Side-chain changes in a minibinder against UPF0102 protein KDB20_11150

The binder covered one face of a target helix, together with nearby loops and strands, on UPF0102 protein KDB20_11150 from a Microthrixaceae bacterium. All structures and changes in binding described here were predicted, not measured.

Target sequence (possibly one domain of the protein): MSTQRSTIGRDGETVAANWYLRAGYEIEARNWHCREGELDIVAHRIDERGVACVVVCEVKTRSSARFGSAAEAVTRSKQYKIRAATVRYLAQRDGGPCSIRFDVAVVDRSPHGYGVRVIEGAF

Starting binder, 63 residues in three helices: MSEEEKEEENKYAESVLRVLKKLGKSFPKEILKDILEDVKRKPGVDPKLLKEIEEYIKKILSQ

In silico complex, binder last:
Amino acid sequence: MSTQRSTIGRDGETVAANWYLRAGYEIEARNWHCREGELDIVAHRIDERGVACVVVCEVKTRSSARFGSAAEAVTRSKQYKIRAATVRYLAQRDGGPCSIRFDVAVVDRSPHGYGVRVIEGAF
Amino acid sequence: MSEEEKEEENKYAESVLRVLKKLGKSFPKEILKDILEDVKRKPGVDPKLLKEIEEYIKKILSQ
């Protein structure tokens, strides 16, 4: 039996992943785990000059029924964990040179469905 | 600290060096200082390996 919180969190990650797909990215990984931490979404795209950009996105899912303020920042401790996990990921990634960007996706659930706002280069 | 922990911390540092060499100038310069700080926080990392990482990051940043 799954919990409401688990279902809401999974839906929020899917909403964020779909945002990247619509923006022309390919999803490389979701919920990638290692000793140092976890990466919610890893995506990439090739720009018009053929340069690969790999994005690591932390997803923050909120229910609009429960809150008033947005705490969109990723803590310094979490940033270190995400960077460390990203290093592990890149070391085993079968791909050539790329740029790296760290994003935050803020996903809000409302009566009208899910909204998403992506903060590119958030940290 | 256990030998197992030292081995894992050195494997992380080796991963850092491998990624630096693989990405070269494509590595985001803004986070290179943070990555070095992350490695320095690991007390089990071989000092020679840390020095090599520092030198590589300095080389990238000087370009």

Each step altered the best design so far, initially the starting binder, and was compared with it. Changed residues always belong to the binder, and the residues they contact to the target.

Step 1. Tyr12Lys + Arg41His changed residues that packed on target Glu36, Ala84 and Val87 (Tyr12) and Tyr80 (Arg41). The pair likely made the binder far looser and was discarded. No reliable pose emerged. Lysine may have suited the nonpolar Ala84 and Val87 poorly, although neither change was isolated.

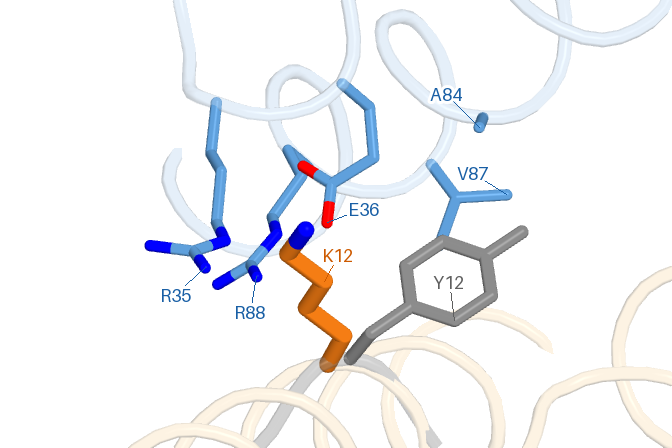
Tyr12Lys laid onto the earlier pose, with the old side chain gray, the new one orange, and target residues including Glu36, Ala84 and Val87 blue. The close-ups each come from a single predicted structure, whose polar contacts are dashed; the description keeps to bonds found in a majority of the models.

Step 2. Tyr12Asn + Lys42Arg replaced the same tyrosine and a loop lysine with no steady target contact. The variant's predicted hold was weaker, and it was dropped. Its pose was again uncertain. Both unfavorable variants lacked the ring at position 12, suggesting a need for nonpolar bulk there.

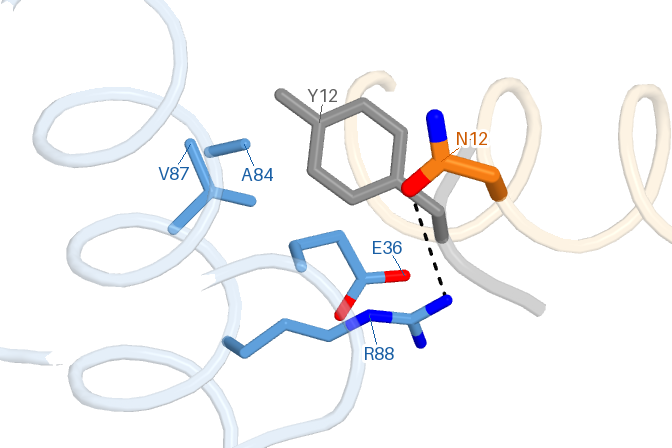
Tyr12Asn with target Glu36, Ala84, Val87 and Arg88.

Step 3. Ser26Thr added a methyl group to a serine that grazed target Pro97, Cys98 and Ser99. All told, the variant was predicted to bind more weakly and was not kept. Thr26 hydrogen-bonded to the Cys98 backbone, so the contacts did not explain the loss.

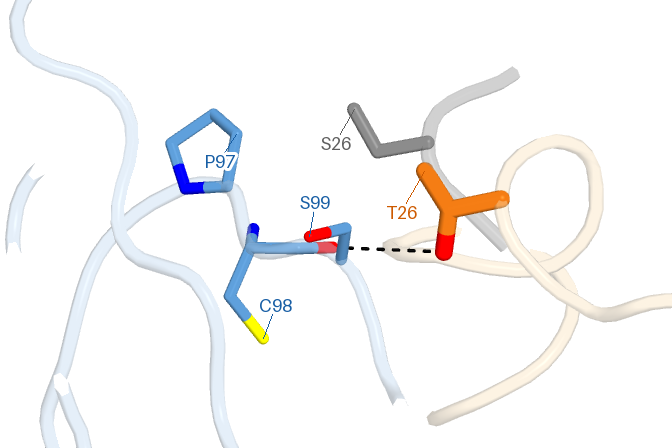
Ser26Thr with target Pro97, Cys98 and Ser99.

Step 4. Glu8Tyr replaced a first-helix glutamate that packed on target Arg35 and formed a salt bridge with Arg88. Estimated affinity was lower, and the change was rejected. Tyr8 still lay against Arg35 but could not pair with Arg88. That loss may have contributed, as may lost contacts from binder Lys22 and Pro28.

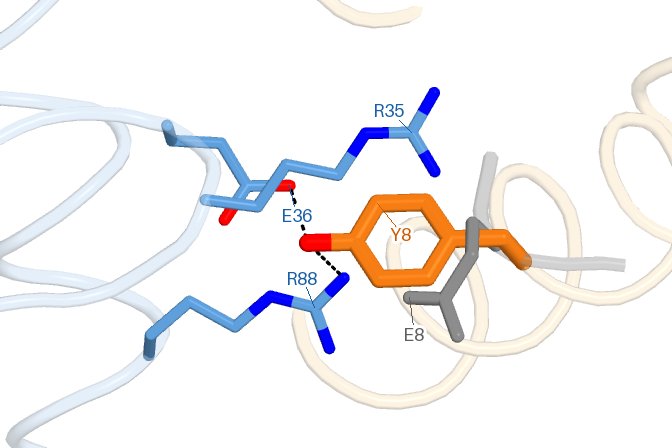
Glu8Tyr with target Arg35, Glu36 and Arg88.

Step 5. Lys42Arg, now alone, changed the loop lysine that lacked a steady partner. The variant was predicted to bind far better and became the best design so far. Arg42 formed a salt bridge with target Glu36, despite the like charge of Arg35 nearby, and binder Glu9 paired with Arg35. These charge pairs probably outweighed losses elsewhere, including the bridge from binder Asp38 to target Arg83. The result also pointed to Tyr12Asn as the liability in step 2.

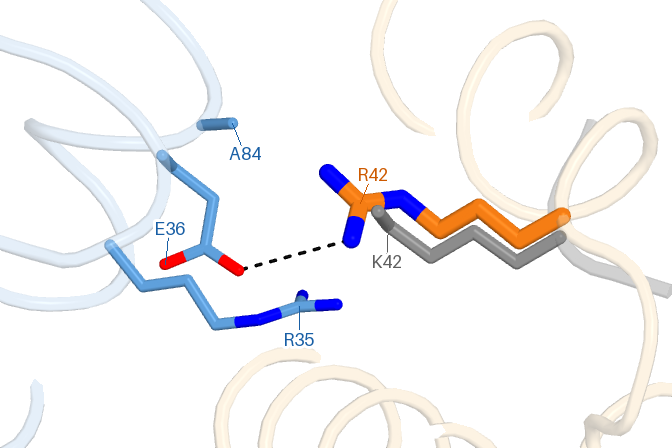
Lys42Arg with target Arg35, Glu36 and Ala84.

Step 6. Ile31Leu + Tyr56Val changed a second-helix residue packed on target Arg83 and Phe102, and a third-helix residue without steady target contact. The modelled binder held the target far less firmly, and neither change was kept. Leu31 retained the same partners, but binder residues 23, 26 and 27 lost contacts with target Leu90, Cys98 and Ile100, respectively. Either change could have shifted that segment, Val56 perhaps by disturbing the binder's own packing.

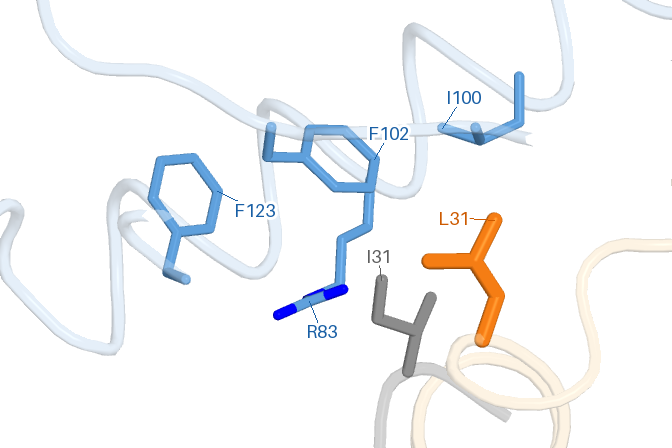
Ile31Leu with target Arg83, Ile100, Phe102 and Phe123.

Step 7. Val19Leu + Phe27Trp + Asp34Glu + Arg42Tyr changed residues across the interface. Val19 packed on target Val87, Leu90 and Ala91, and Phe27 on Ile100. Asp34 paired with Arg76 and Arg83, and Arg42 with Glu36. The set likely made the binder far looser and was discarded. No dependable pose was found. Losing the charge at position 42 and crowding the nonpolar contacts were plausible but inseparable causes.

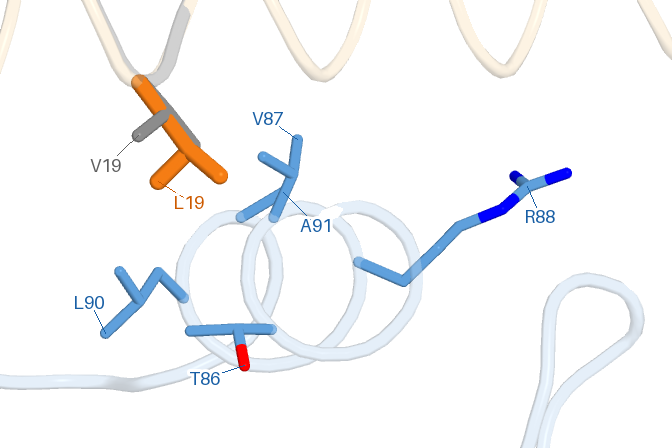
Val19Leu laid onto the earlier pose, with target Val87, Leu90 and Ala91.

Step 8. Ser26Thr + Glu37Asp changed a serine now hydrogen-bonded to the target Cys98 backbone and a glutamate that packed on and hydrogen-bonded to Tyr80. The predicted hold was stronger, and both changes were carried forward. Thr26 kept its bond and added packing on Cys98, while Asp37 kept only the packing on Tyr80. Because Ser26Thr alone had been unfavorable in step 3, any benefit from it apparently depended on Arg42 or Asp37.

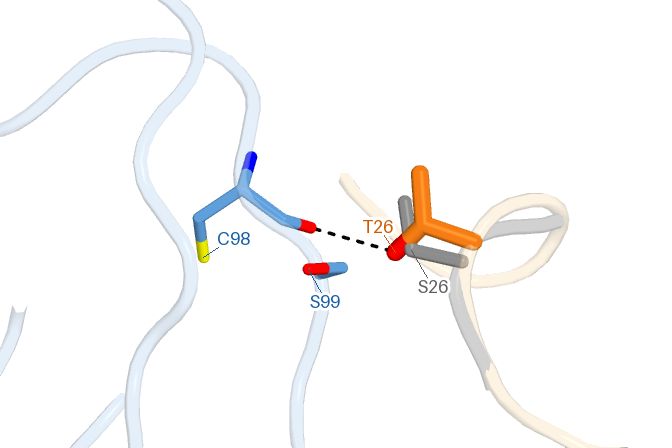
Ser26Thr with target Cys98 and Ser99.

Step 9. Lys22Arg + Asp37Gly changed a lysine that brushed target Leu90, Arg93 and Gly95, and the aspartate on Tyr80. Overall, the variant was predicted to bind far more weakly and was dropped. Arg22 hydrogen-bonded to the Leu90 backbone, but Gly37 made no steady contact, and binder Val19 and Arg41 lost packing on target Val87 and Tyr80. Glycine may have destabilized the second helix, though it was not tested alone.

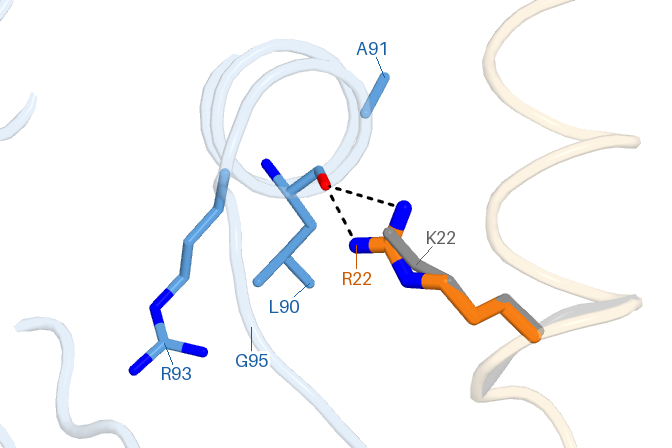
Lys22Arg with target Leu90, Ala91, Arg93 and Gly95.

Step 10. Glu8Met + Phe27Lys + Asp34Tyr + Asp38Lys replaced three acids and an aromatic residue. Glu8 paired with target Arg88, and Asp34 with Arg76 and Arg83. Phe27 packed on Leu90 and Ile100, and Asp38 on Tyr80. Affinity was estimated to be far lower, and the set was rejected. The pose could not be assigned reliably. Removing acids and adding lysines probably clashed with this arginine-rich surface.

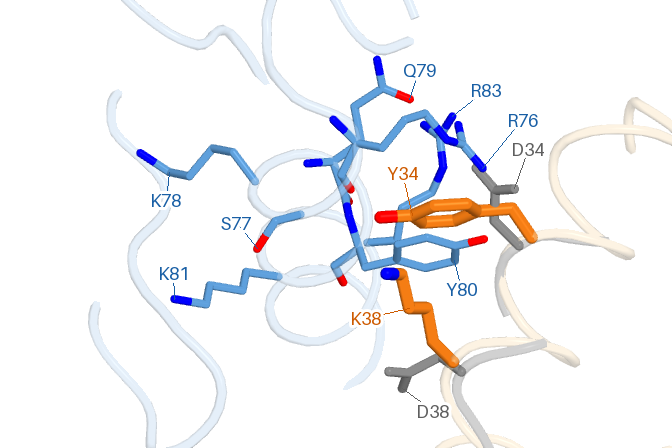
Asp34Tyr + Asp38Lys laid onto the earlier pose, with target Arg76, Tyr80, Lys81 and Arg83.

Step 11. Phe27Leu + Asp38Phe changed the residues on target Leu90 and Ile100 (Phe27) and Tyr80 (Asp38). The variant was predicted to bind far worse and was not kept. Leu27 packed only on Ile100. Phe38 reached Tyr80 and Ala84, but binder Asp34 and Arg41 lost their packing on Tyr80, and Asp34 its bridge to Arg76. The large ring may have displaced these neighbors.

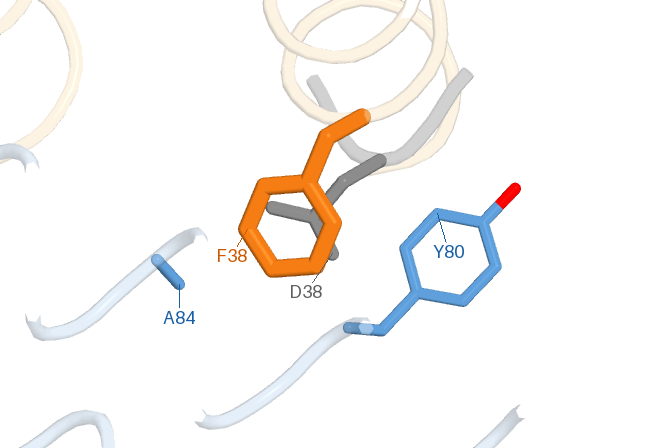
Asp38Phe with target Tyr80 and Ala84.

Step 12. Leu23Ser + Phe27Leu + Ile31Tyr + Asp38Ile changed the middle of the interface. Leu23 packed on target Leu90, Pro97 and Cys98, Phe27 on Leu90 and Ile100, Ile31 on Arg83 and Phe102, and Asp38 on Tyr80. The modelled binder held the target more firmly and became the best design so far. Ser23 hydrogen-bonded to the Cys98 backbone, and Leu27 packed on Ser99 and Ile100. Tyr31 packed on Arg83, Thr86, Ile100 and Phe102 and hydrogen-bonded to the backbone of Arg83 and Val87. Ile38 covered Tyr80, Arg83 and Ala84. The smaller residues 23 and 27 may have made room for the tyrosine, with the new contacts offsetting salt bridges lost by binder Glu8, Glu9 and Asp34. No single change could be credited.

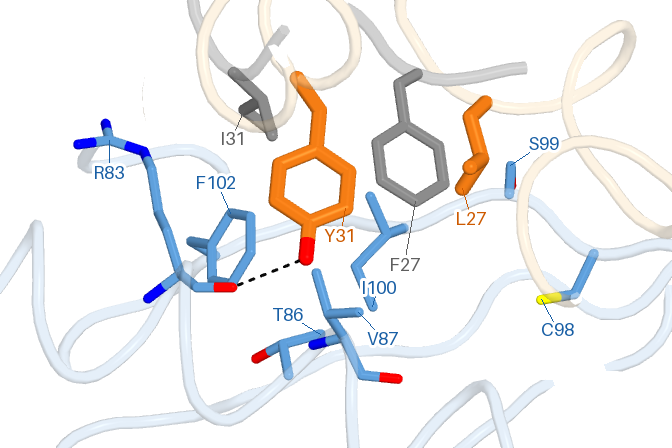
Ile31Tyr + Phe27Leu with target Arg83, Thr86, Val87, Ser99, Ile100 and Phe102.

Step 13. Asp37Asn neutralized a residue that by now only skimmed target Tyr80. It likely made the binder neither tighter nor looser, and Asp37 stayed. Asn37 had no steady contact, suggesting that charge mattered little at this peripheral position.

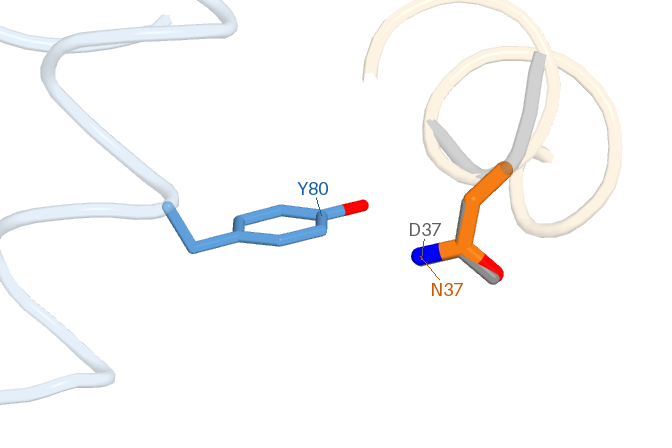
Asp37Asn with target Tyr80.

Step 14. Arg18Lys + Thr26Tyr changed an arginine grazing target Ala91 and a threonine that packed on Val51 and Pro97 and bonded to the Cys98 backbone. The predicted hold was essentially unchanged, and the pair was not adopted. Lys18 packed on Ala91 and hydrogen-bonded to its backbone. Tyr26 spread over Arg49, Val51, Pro97 and Ser99 but lacked the Cys98 bond, so gains and losses may have cancelled.

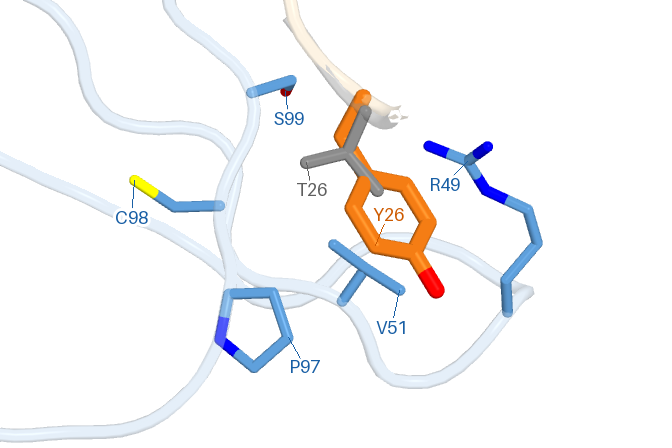
Thr26Tyr with target Arg49, Val51, Pro97, Cys98 and Ser99.

Step 15. Tyr12Phe removed the hydroxyl from a residue that packed on target Glu36, Ala84, Val87 and Arg88 and hydrogen-bonded to the Ala84 backbone. On balance, the variant was predicted to bind no differently, and Tyr12 stayed. Phe12 kept the packing without the bond, implying that the ring mattered more than the hydroxyl.

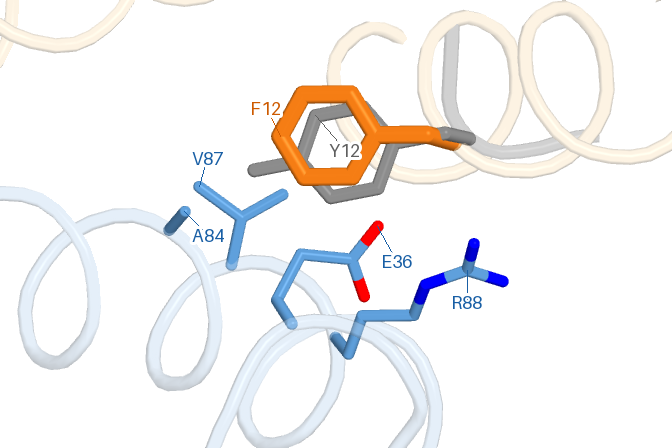
Tyr12Phe with target Glu36, Ala84, Val87 and Arg88.

Step 16. Tyr12Phe + Ser23Tyr + Pro28Trp + Ile38Lys repeated that change and replaced residues contacting the target Cys98 backbone (Ser23), Ile100 (Pro28), and Tyr80, Arg83 and Ala84 (Ile38). Estimated affinity was far lower, and the set was discarded. Tyr23 traded the hydrogen bond for packing, Trp28 found no steady partner, and Lys38 touched only Tyr80. Binder Tyr31 also lost its contacts with target Thr86 and Val87. Since Tyr12Phe alone was neutral, the cause probably lay among the other changes.

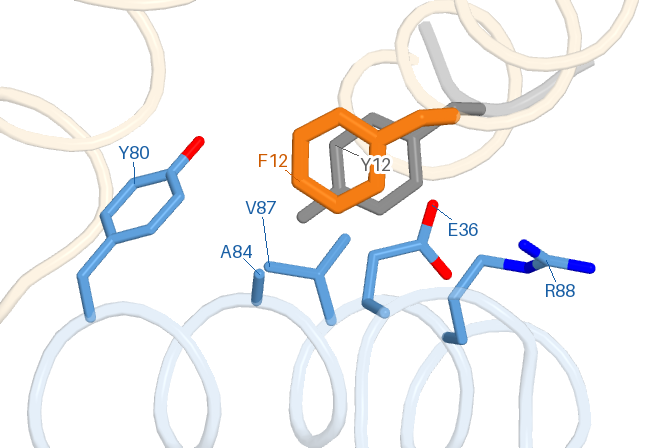
Tyr12Phe with target Glu36, Tyr80, Ala84, Val87 and Arg88.

Step 17. Ser23Tyr + Thr26Phe replaced the small residues hydrogen-bonded to the target Cys98 backbone. The variant was predicted to bind worse and was dropped. Both rings packed on Pro97 and Cys98, and Tyr23 also on Leu90, but the bonds disappeared and binder Leu27 left target Ser99. The packing apparently did not compensate.

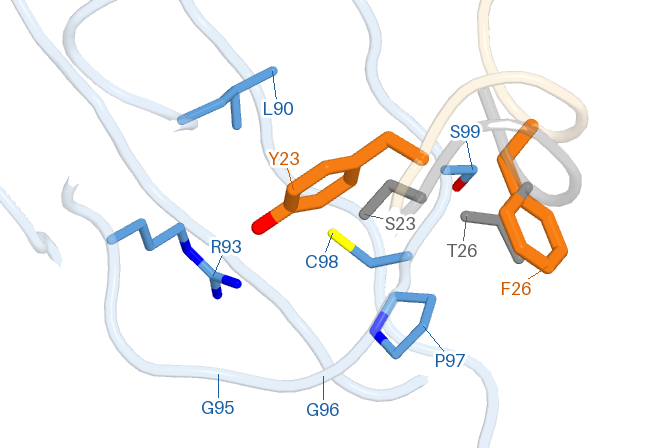
Thr26Phe + Ser23Tyr with target Leu90, Pro97, Cys98 and Ser99.

The best design overall came from step 12 and carried Leu23Ser + Ser26Thr + Phe27Leu + Ile31Tyr + Glu37Asp + Asp38Ile + Lys42Arg. It was predicted to bind far better than the starting binder, with a confidently modelled interface.

Final binder: MSEEEKEEENKYAESVLRVLKKSGKTLPKEYLKDILDIVKRRPGVDPKLLKEIEEYIKKILSQ

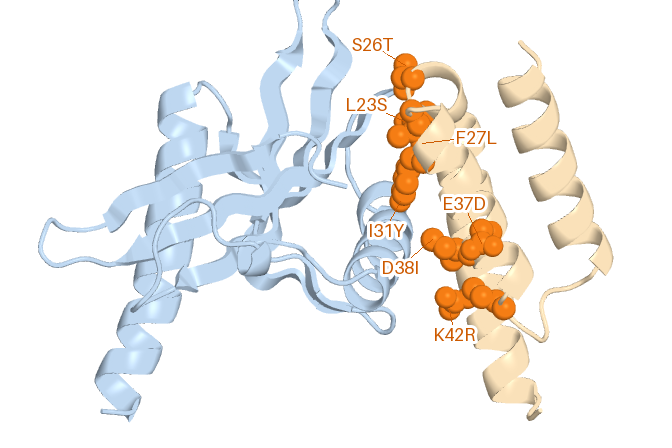
The whole final complex, with the target pale blue, the binder pale orange, and side chains that differ from the start as orange spheres.

The predictions favored nonpolar cover of the target helix around Ala84 and Val87. This came from an aromatic ring at binder position 12, alongside Val16, Val19 and Ile35, which were retained throughout. They also favored, as a group, a small hydroxyl residue at 23, leucine at 27, tyrosine at 31 reaching toward target Ile100 and Phe102, and isoleucine at 38 against target Tyr80. Binder Ser23 and Thr26 supplied hydrogen bonds to the target Cys98 backbone. The clearest single gain was arginine at 42 facing target Glu36, while acids at 8 and 34 complemented target arginines.

The predictions disfavored lysine or asparagine at binder position 12, tyrosine at 8, and rings at both 23 and 26. Variants with glycine at 37, or lysine or phenylalanine at 38, also fared poorly, although those changes were only tested in combination.